# Side-chain changes at the interface between a minibinder and a DUF2442 protein

The starting design was an 85-residue helical minibinder, modelled with its first three helices and one connecting loop against a bacterial DUF2442 domain-containing protein. All structures and binding effects described here were predicted by computation, and none was measured.

Target sequence: MFTPVKVVALDNYRLWIEYADGVKGEVDLTYLVGKGVFSLWNDYSVFEKVYIGEGGEIIWNDRVDLCPDALYLKITGKRPDEVFPTLYKGKMYA

Starting design: GPTIEERLERARLRGEISHREAEALIRGARFVVEGEPLLREEKRAILRVASDWLGRPEPPSPESVSDEELREMILRALREIGIIR

Predicted structure:
């Protein structure tokens, strides 16, 4: 797991995030708006109150979270199979 | 081919579902595929996630849903997300 160290909500459902290894950048989360639990973001004050949880989760309240590795992959432009190849070929992580 | 659990983990890593949604649906997939029994709290969490994806305003209580109905709801949610066909 990649370790986030800073997260800030921006306008237009964008998120600034920094990781312990020095990776940092902006992620556009509009593709999730209105889907499943992310419908809670329809109240933008919920989106604005993002924080890093004890396990490194990116959390907006007790119901909405995202995997920090997902955001890392989006910032770096990498696919999961490029970073976690054993997840796709063997069951080493499963 | 990849298991339902592997597909859910990949969806989580692609940012297509929340971490908590993935955790609940992975547990739901074990129930559907392997018959692992559910704790009441696990059933409640799965029903919440499935209801969110199926557009239902409130989840049914765990007591009101048979195992067959629960399996159907899980499979429908997995299709809605794109995990299965």
């Amino acid at each position: 797991m990649f370790t986030p160290v800073k997260v800030v909500a921006l306008d237009n459902y964008r998120l600034w995030i920094e990781y312990a290894d020095g990776v940092k950048g902006e992620v556009d989360l509009t593709y999730l708006v209105g889907k499943g639990v992310f419908s809670l973001w329809n109240d933008y004050s919920v989106f604005e109150k993002v924080y890093i949880g004890e396990g490194g989760e990116i959390i907006w309240n007790d119901r909405v979270d995202l995997c920090p590795d997902a955001l890392y992959l989006k910032i770096t432009g990498k696919r999961p199979d490029e970073v976690f190849p054993t997840l796709y070929k063997g069951k080493m992580y499963a | 081919g990849p298991t339902i659990e592997e597909r859910l983990e990949r969806a989580r890593l692609r940012g297509e579902i929340s971490h908590r949604e993935a955790e609940a649906l992975i547990r739901g997939a074990r129930f559907v595929v392997e018959g692992e029994p559910l704790l009441r709290e696990e059933k409640r969490a799965i029903l919440r996630v499935a209801s969110d994806w199926l557009g239902r305003p409130e989840p049914p209580s765990p007591e009101s849903v048979s195992d067959e109905e629960l399996r159907e709801m899980i499979l429908r949610a997995l299709r809605e997300i794109g995990i299965i066909r």

In binder helix 1, Glu9, Arg10, Leu13 and Arg14 lay along a patch formed by target Pro80, Phe84, Leu87 and Tyr88. Binder Ser18, His19 and Arg20, where the following loop entered helix 2, gathered around target Asp65, and binder Glu21 met target Val37. From helix 3, Asp52 and Trp53 covered the target stretch from Lys35 to Val37.

Each round was made from, and compared with, the best design up to that point, called the parent sequence.

## 1. E16Y + E21N

E16Y + E21N was disfavored by the calculation. Binder Glu16 had only grazed target Tyr31 and Leu32, whereas Glu21 had rested against target Val37 and hydrogen-bonded to its backbone. The variant could not be placed reliably on the target. The shorter asparagine may have failed to reach that backbone, although the bulky tyrosine could also have been responsible.

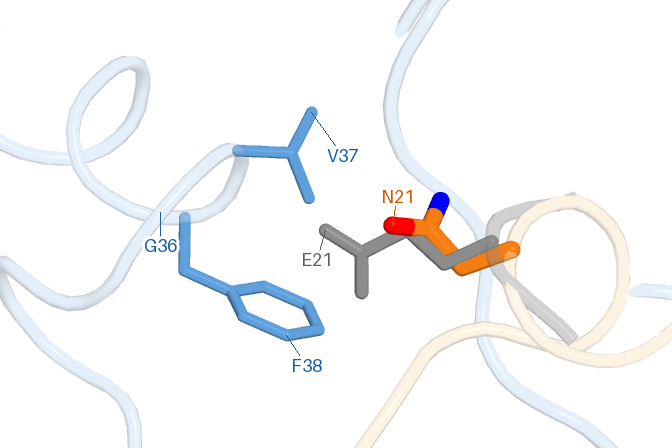
E21N near target Gly36, Val37 and Phe38, with the old side chain in gray, the new one in orange and target residues in blue. These views use one predicted model apiece and draw its polar contacts as dashes; a bond that most other predictions lack is treated as absent in the text.

## 2. D52I

The calculation disfavored D52I. Binder Asp52 had lain against target Gly36 and Val37 and formed a salt bridge with target Arg63. No dependable model of the new complex emerged, but a branched hydrocarbon cannot pair with arginine, so loss of the charge was a plausible cause.

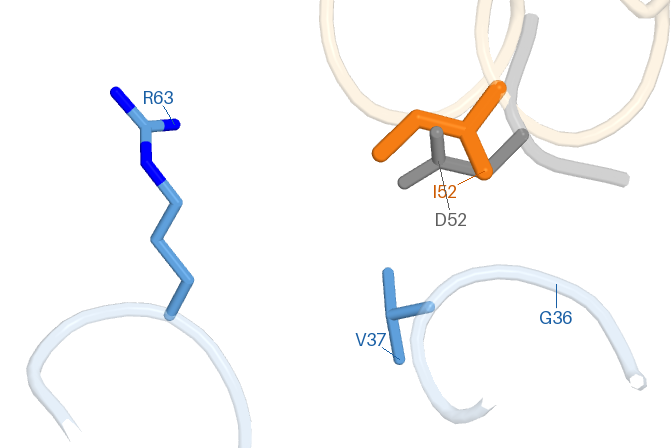
D52I with target Gly36, Val37 and Arg63.

## 3. E9N + D52S

E9N + D52S was disfavored relative to the parent sequence. Binder Glu9 had contacted target Leu87, and Asp52 had paired with target Arg63; the placement of the variant was uncertain. Serine is polar but uncharged, so the result was consistent with a need for an acid at position 52, though shortening residue 9 may have contributed.

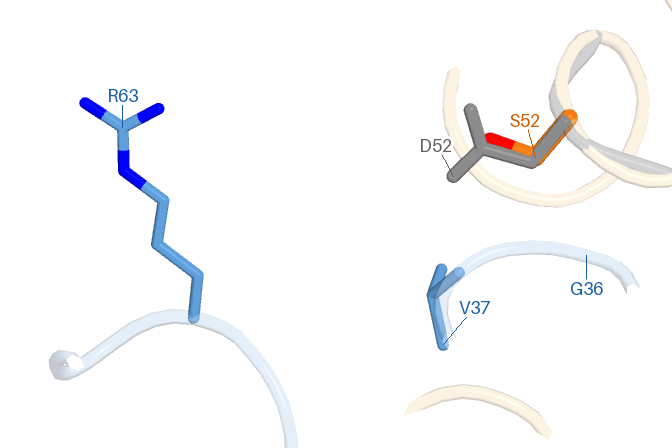
D52S beside target Gly36, Val37 and Arg63.

## 4. S18F

The single change S18F was disfavored. Binder Ser18 had sat against target Phe38 and Asp65, and the variant gave no trustworthy binding arrangement. An aromatic neighbor might seem to invite a second ring, but this loop position probably had too little room for one.

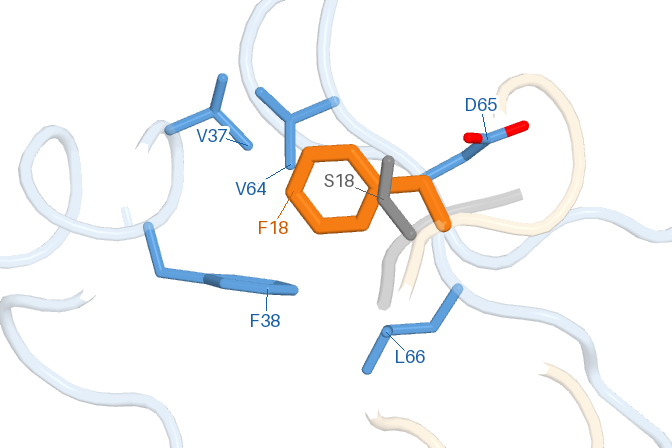
S18F among target Val37, Phe38, Val64, Asp65 and Leu66.

## 5. S18N + D52V

The calculation disfavored S18N + D52V, leaving the starting design as the parent sequence. The changes enlarged the binder residue beside target Phe38 and Asp65 and removed the acid that had paired with target Arg63. The new contacts could not be assigned with confidence. Crowding, loss of the salt bridge or both would fit the earlier rounds.

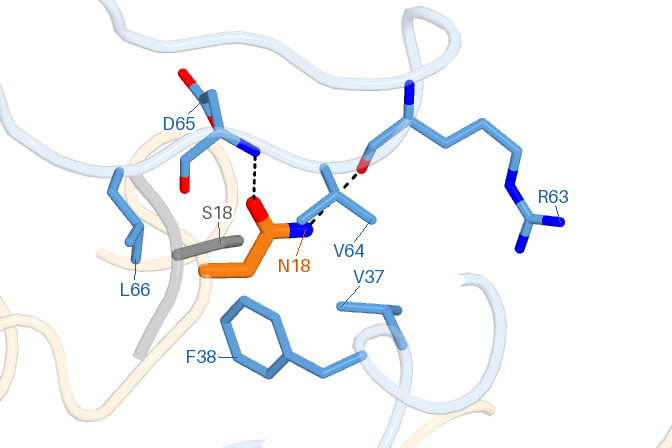
S18N with target Val37, Phe38 and Arg63 through Leu66.

## 6. R10E

R10E was favored by the calculation and was carried forward. Binder Arg10 had leaned on target Tyr88, whereas Glu10 lay against target Pro80. This part of the target includes Arg79, Lys89 and Lys91, so a negative side chain may have suited its surroundings better than a positive one, although no new salt bridge appeared.

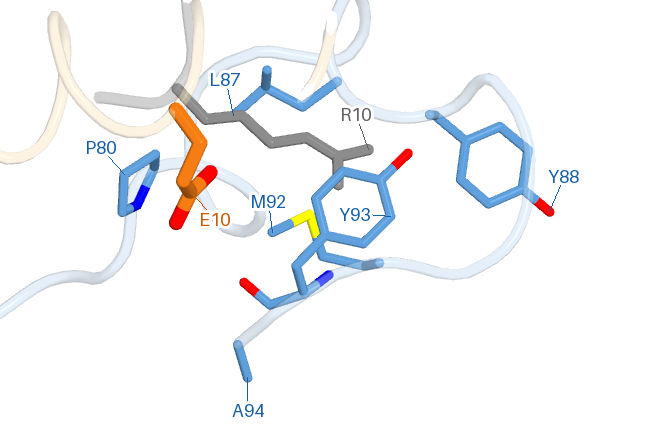
R10E near target Pro80, Leu87, Tyr88 and Met92 through Ala94.

## 7. P2S + R14A

Against the new parent sequence, P2S + R14A was disfavored. Binder position 2 had no persistent target contact as either proline or serine. Ala14 kept the backbone hydrogen bond to target Lys74 but lost the packing that Arg14 had made against target Pro80. Binder Leu13 gained contacts with target Asp69 and Leu73, which apparently did not compensate.

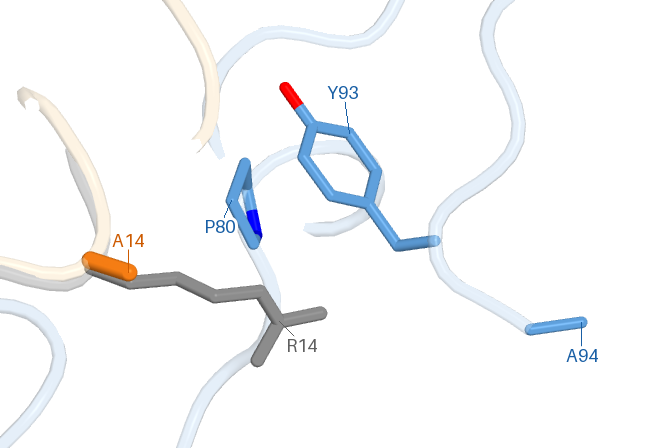
R14A with target Pro80, Tyr93 and Ala94.

## 8. E6L + I17T

E6L + I17T was strongly disfavored. Binder Glu6 had lain against target Lys89, while Ile17 had only brushed target Phe38 and Leu66. The variant had no reliable position on the target. Removing an acid next to a lysine was one possible cause, but its effect could not be separated from that of the more polar loop residue.

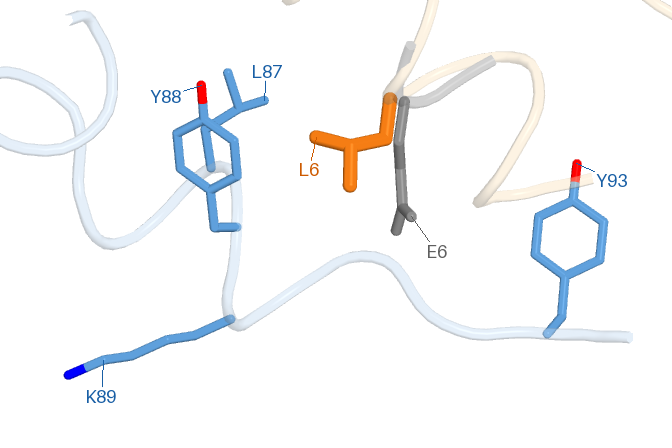
E6L beside target Leu87, Tyr88, Lys89 and Tyr93.

## 9. E10I + R48V

The calculation disfavored E10I + R48V. At binder position 10, the contact with target Pro80 gave way to one with target Leu87. Binder Arg48 had held a positive charge close to target Arg63, which the neutral Val48 scarcely reached. Any relief of repulsion may have been outweighed by the loss of Glu10, but neither change was tested alone.

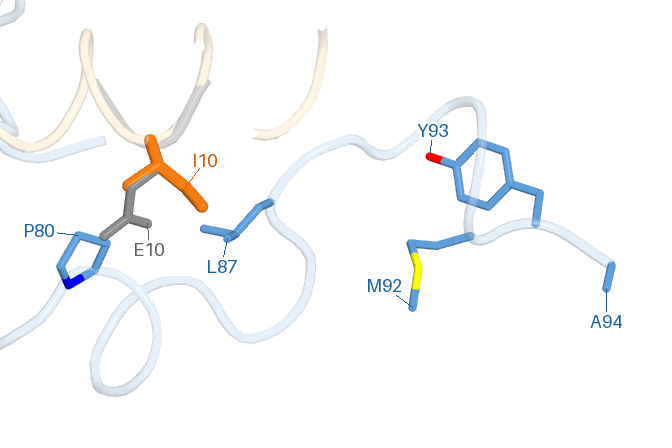
E10I near target Pro80, Leu87 and Met92 through Ala94.

## 10. H19S + E41A

H19S + E41A was strongly favored, and both changes entered the parent sequence. Binder His19 had hydrogen-bonded to target Asp65 through its backbone alone. Ser19 kept that bond and added one from its side chain, while neighboring Ser18 lost contact with target Phe38.

A serine near the start of a helix can present its hydroxyl alongside exposed backbone amides, an arrangement well suited to holding a carboxylate. This was the most visible explanation, since binder position 41 had no lasting target contact before or after, but a contribution from E41A could not be excluded.

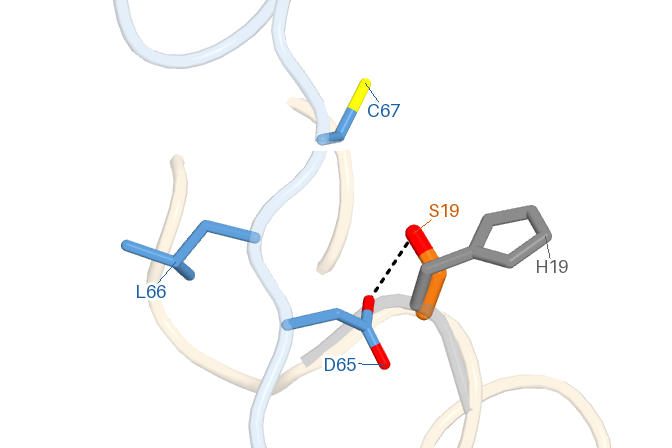
H19S with target Asp65, Leu66 and Cys67.

## 11. A45R + E58P

The calculation favored A45R + E58P, and both changes were retained. Neither binder position, in helix 3 and the following loop respectively, engaged the target consistently before or after, and binder Asp52 lost its contact with target Val37. The contacts did not explain the gain. Proline might have stiffened the loop, but that remained conjecture.

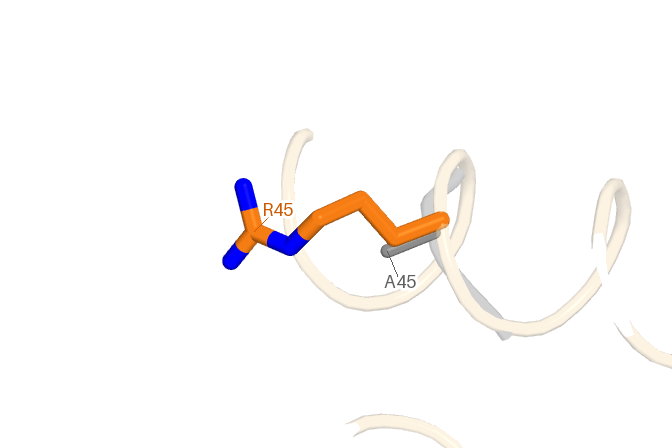
A45R, with no target residue close enough to be drawn.

## 12. P60E + R76E

P60E + R76E was neither favored nor disfavored, and the parent sequence was kept. Binder positions 60, in a loop, and 76, in helix 4, made no sustained target contact in either design. The added negative charge appeared to be tolerated there without benefit.

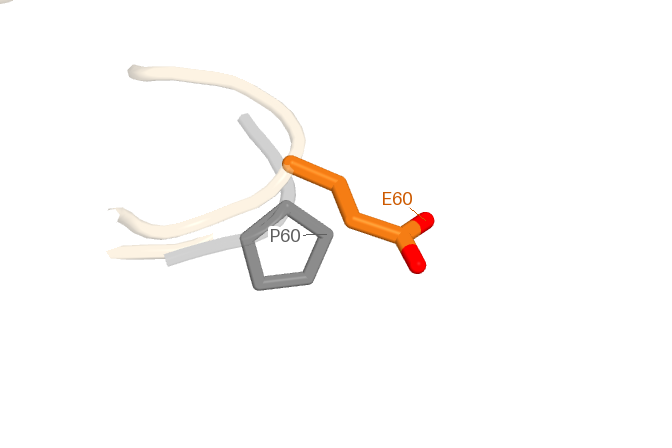
P60E, with no target residue near enough to be shown.

## 13. P2Q + E9M

P2Q + E9M was disfavored by the calculation. In the model of the current parent sequence, binder Pro2 rested on target Tyr88 and Glu9 on target Leu87. Neither replacement held a steady contact. Binder Glu6 also lost its packing against target Tyr88, as did Glu10 against target Leu87, suggesting that the contacts along helix 1 depended on one another.

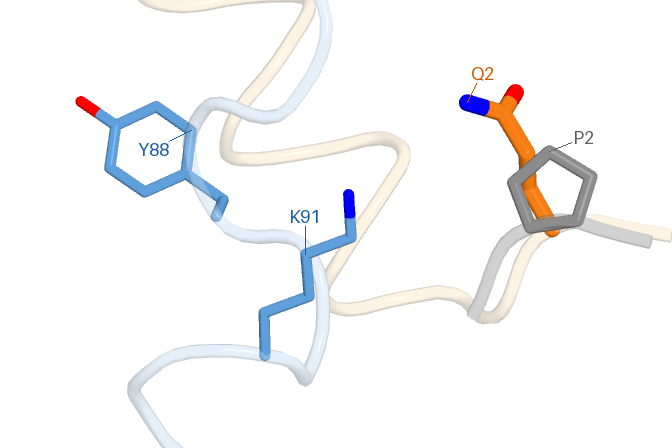
P2Q near target Tyr88 and Lys91.

## 14. E6V

The calculation strongly disfavored E6V. Binder Glu6 had lain against target Tyr88 and hydrogen-bonded to the backbone of target Lys89; with valine, the complex could not be modelled confidently. Valine lacks both the reach and the hydrogen-bonding group of glutamate and is less suited to a helix. Leucine in round 8 also lacked that group, making its loss a plausible shared cause.

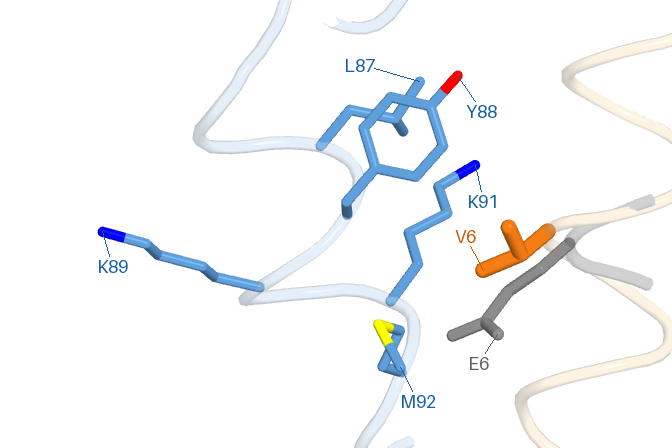
E6V with target Leu87, Tyr88, Lys89, Lys91 and Met92.

## 15. R14A

R14A, made on its own, was disfavored. As in round 7, the backbone bond to target Lys74 survived and the packing against target Pro80 disappeared. Binder Pro2 and Glu6 also ceased to pack against target Tyr88, and Glu9 against target Leu87. The long arginine side chain may therefore have helped to seat helix 1.

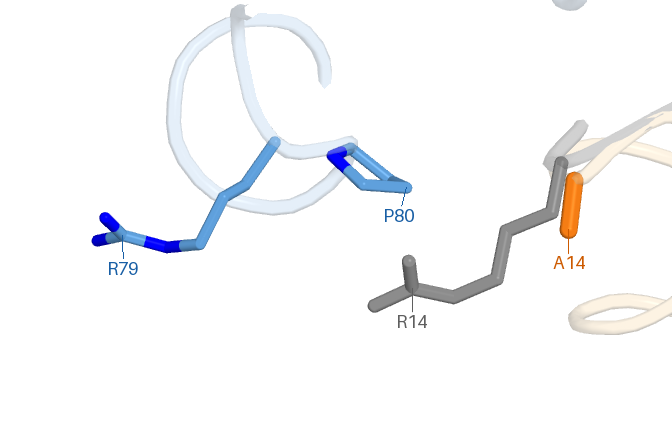
R14A beside target Arg79 and Pro80.

## 16. R14M + R20L

The pair R14M + R20L was disfavored. Binder Met14 preserved the contacts with target Lys74 and Pro80. Leu20 kept the backbone bond and packing with target Asp65, but lost the salt bridge from Arg20 to that residue and the hydrogen bond to the backbone of target Asp62.

Binder Ser18 regained target Phe38, while binder Pro2, Glu6 and Glu9 lost the same packing as in round 15. The missing polar contacts at position 20 were a likely cost, although the losses along helix 1 suggested that methionine might not fully replace Arg14.

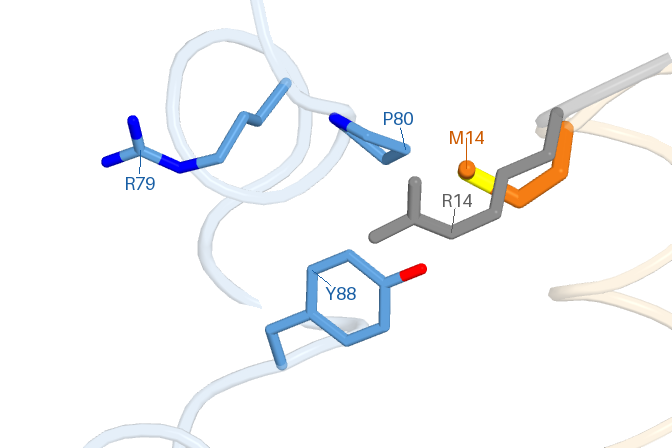
R14M with target Arg79, Pro80 and Tyr88.

## 17. E10R

E10R, which restored the starting residue, was disfavored by the calculation. In this parent sequence, binder Glu10 contacted target Leu87 and Tyr88 and hydrogen-bonded to the tyrosine. Arg10 kept only the packing against target Tyr88, which binder Pro2 and Glu6 both lost. The result agreed with round 6, with glutamate preferred over arginine in both sequence backgrounds.

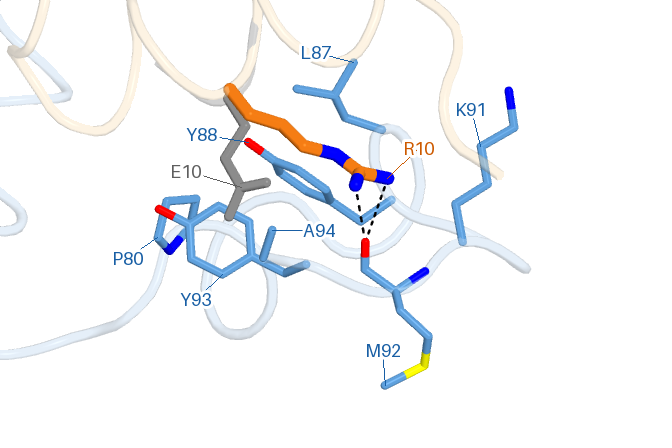
E10R near target Pro80, Leu87, Tyr88 and Lys91 through Ala94.

## The resulting design and the target's preferences

The best design came from round 11 and carried R10E + H19S + E41A + A45R + E58P. It was strongly favored over the starting design, and its interface was predicted with confidence.

Final design: GPTIEERLEEARLRGEISSREAEALIRGARFVVEGEPLLRAEKRRILRVASDWLGRPPPPSPESVSDEELREMILRALREIGIIR

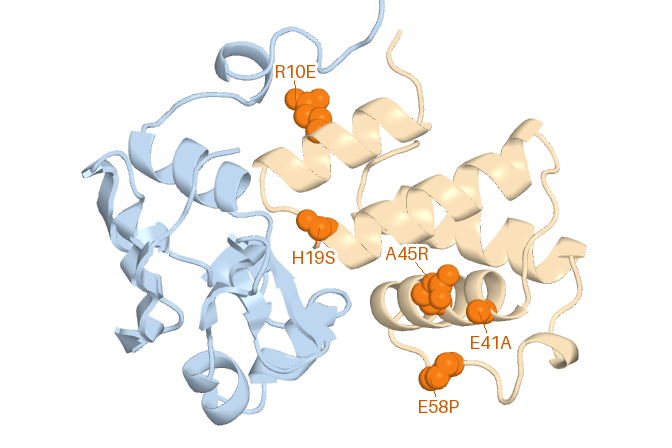
The final complex, with the target in pale blue, the binder in pale orange and side chains that differ from the start as orange spheres.

Around target Asp65, the predictions favored small polar residues followed by a basic one: binder Ser18 for a close fit, Ser19 for a side-chain hydrogen bond and Arg20 for a salt bridge. The evidence for positions 19 and 20 came from paired changes.

Along the target stretch from Pro80 to Lys89, they favored hydrogen-bonding glutamates at binder positions 6 and 10 and a long arginine at 14, each supported by a single change. Binder Pro2, Glu9 and the hydrophobic Leu13 supplied further packing. Near target Lys35 to Val37, they favored an acid at binder position 52 to pair with target Arg63, accompanied by binder Glu21 and Trp53. Leu13 and Trp53 were never varied.

The changes to avoid, according to the predictions, were aliphatic replacements for binder Glu6 or Asp52, bulk at position 18, arginine at position 10 and truncation of Arg14. Every variant that exchanged a charged interface residue for a hydrophobic one was disfavored.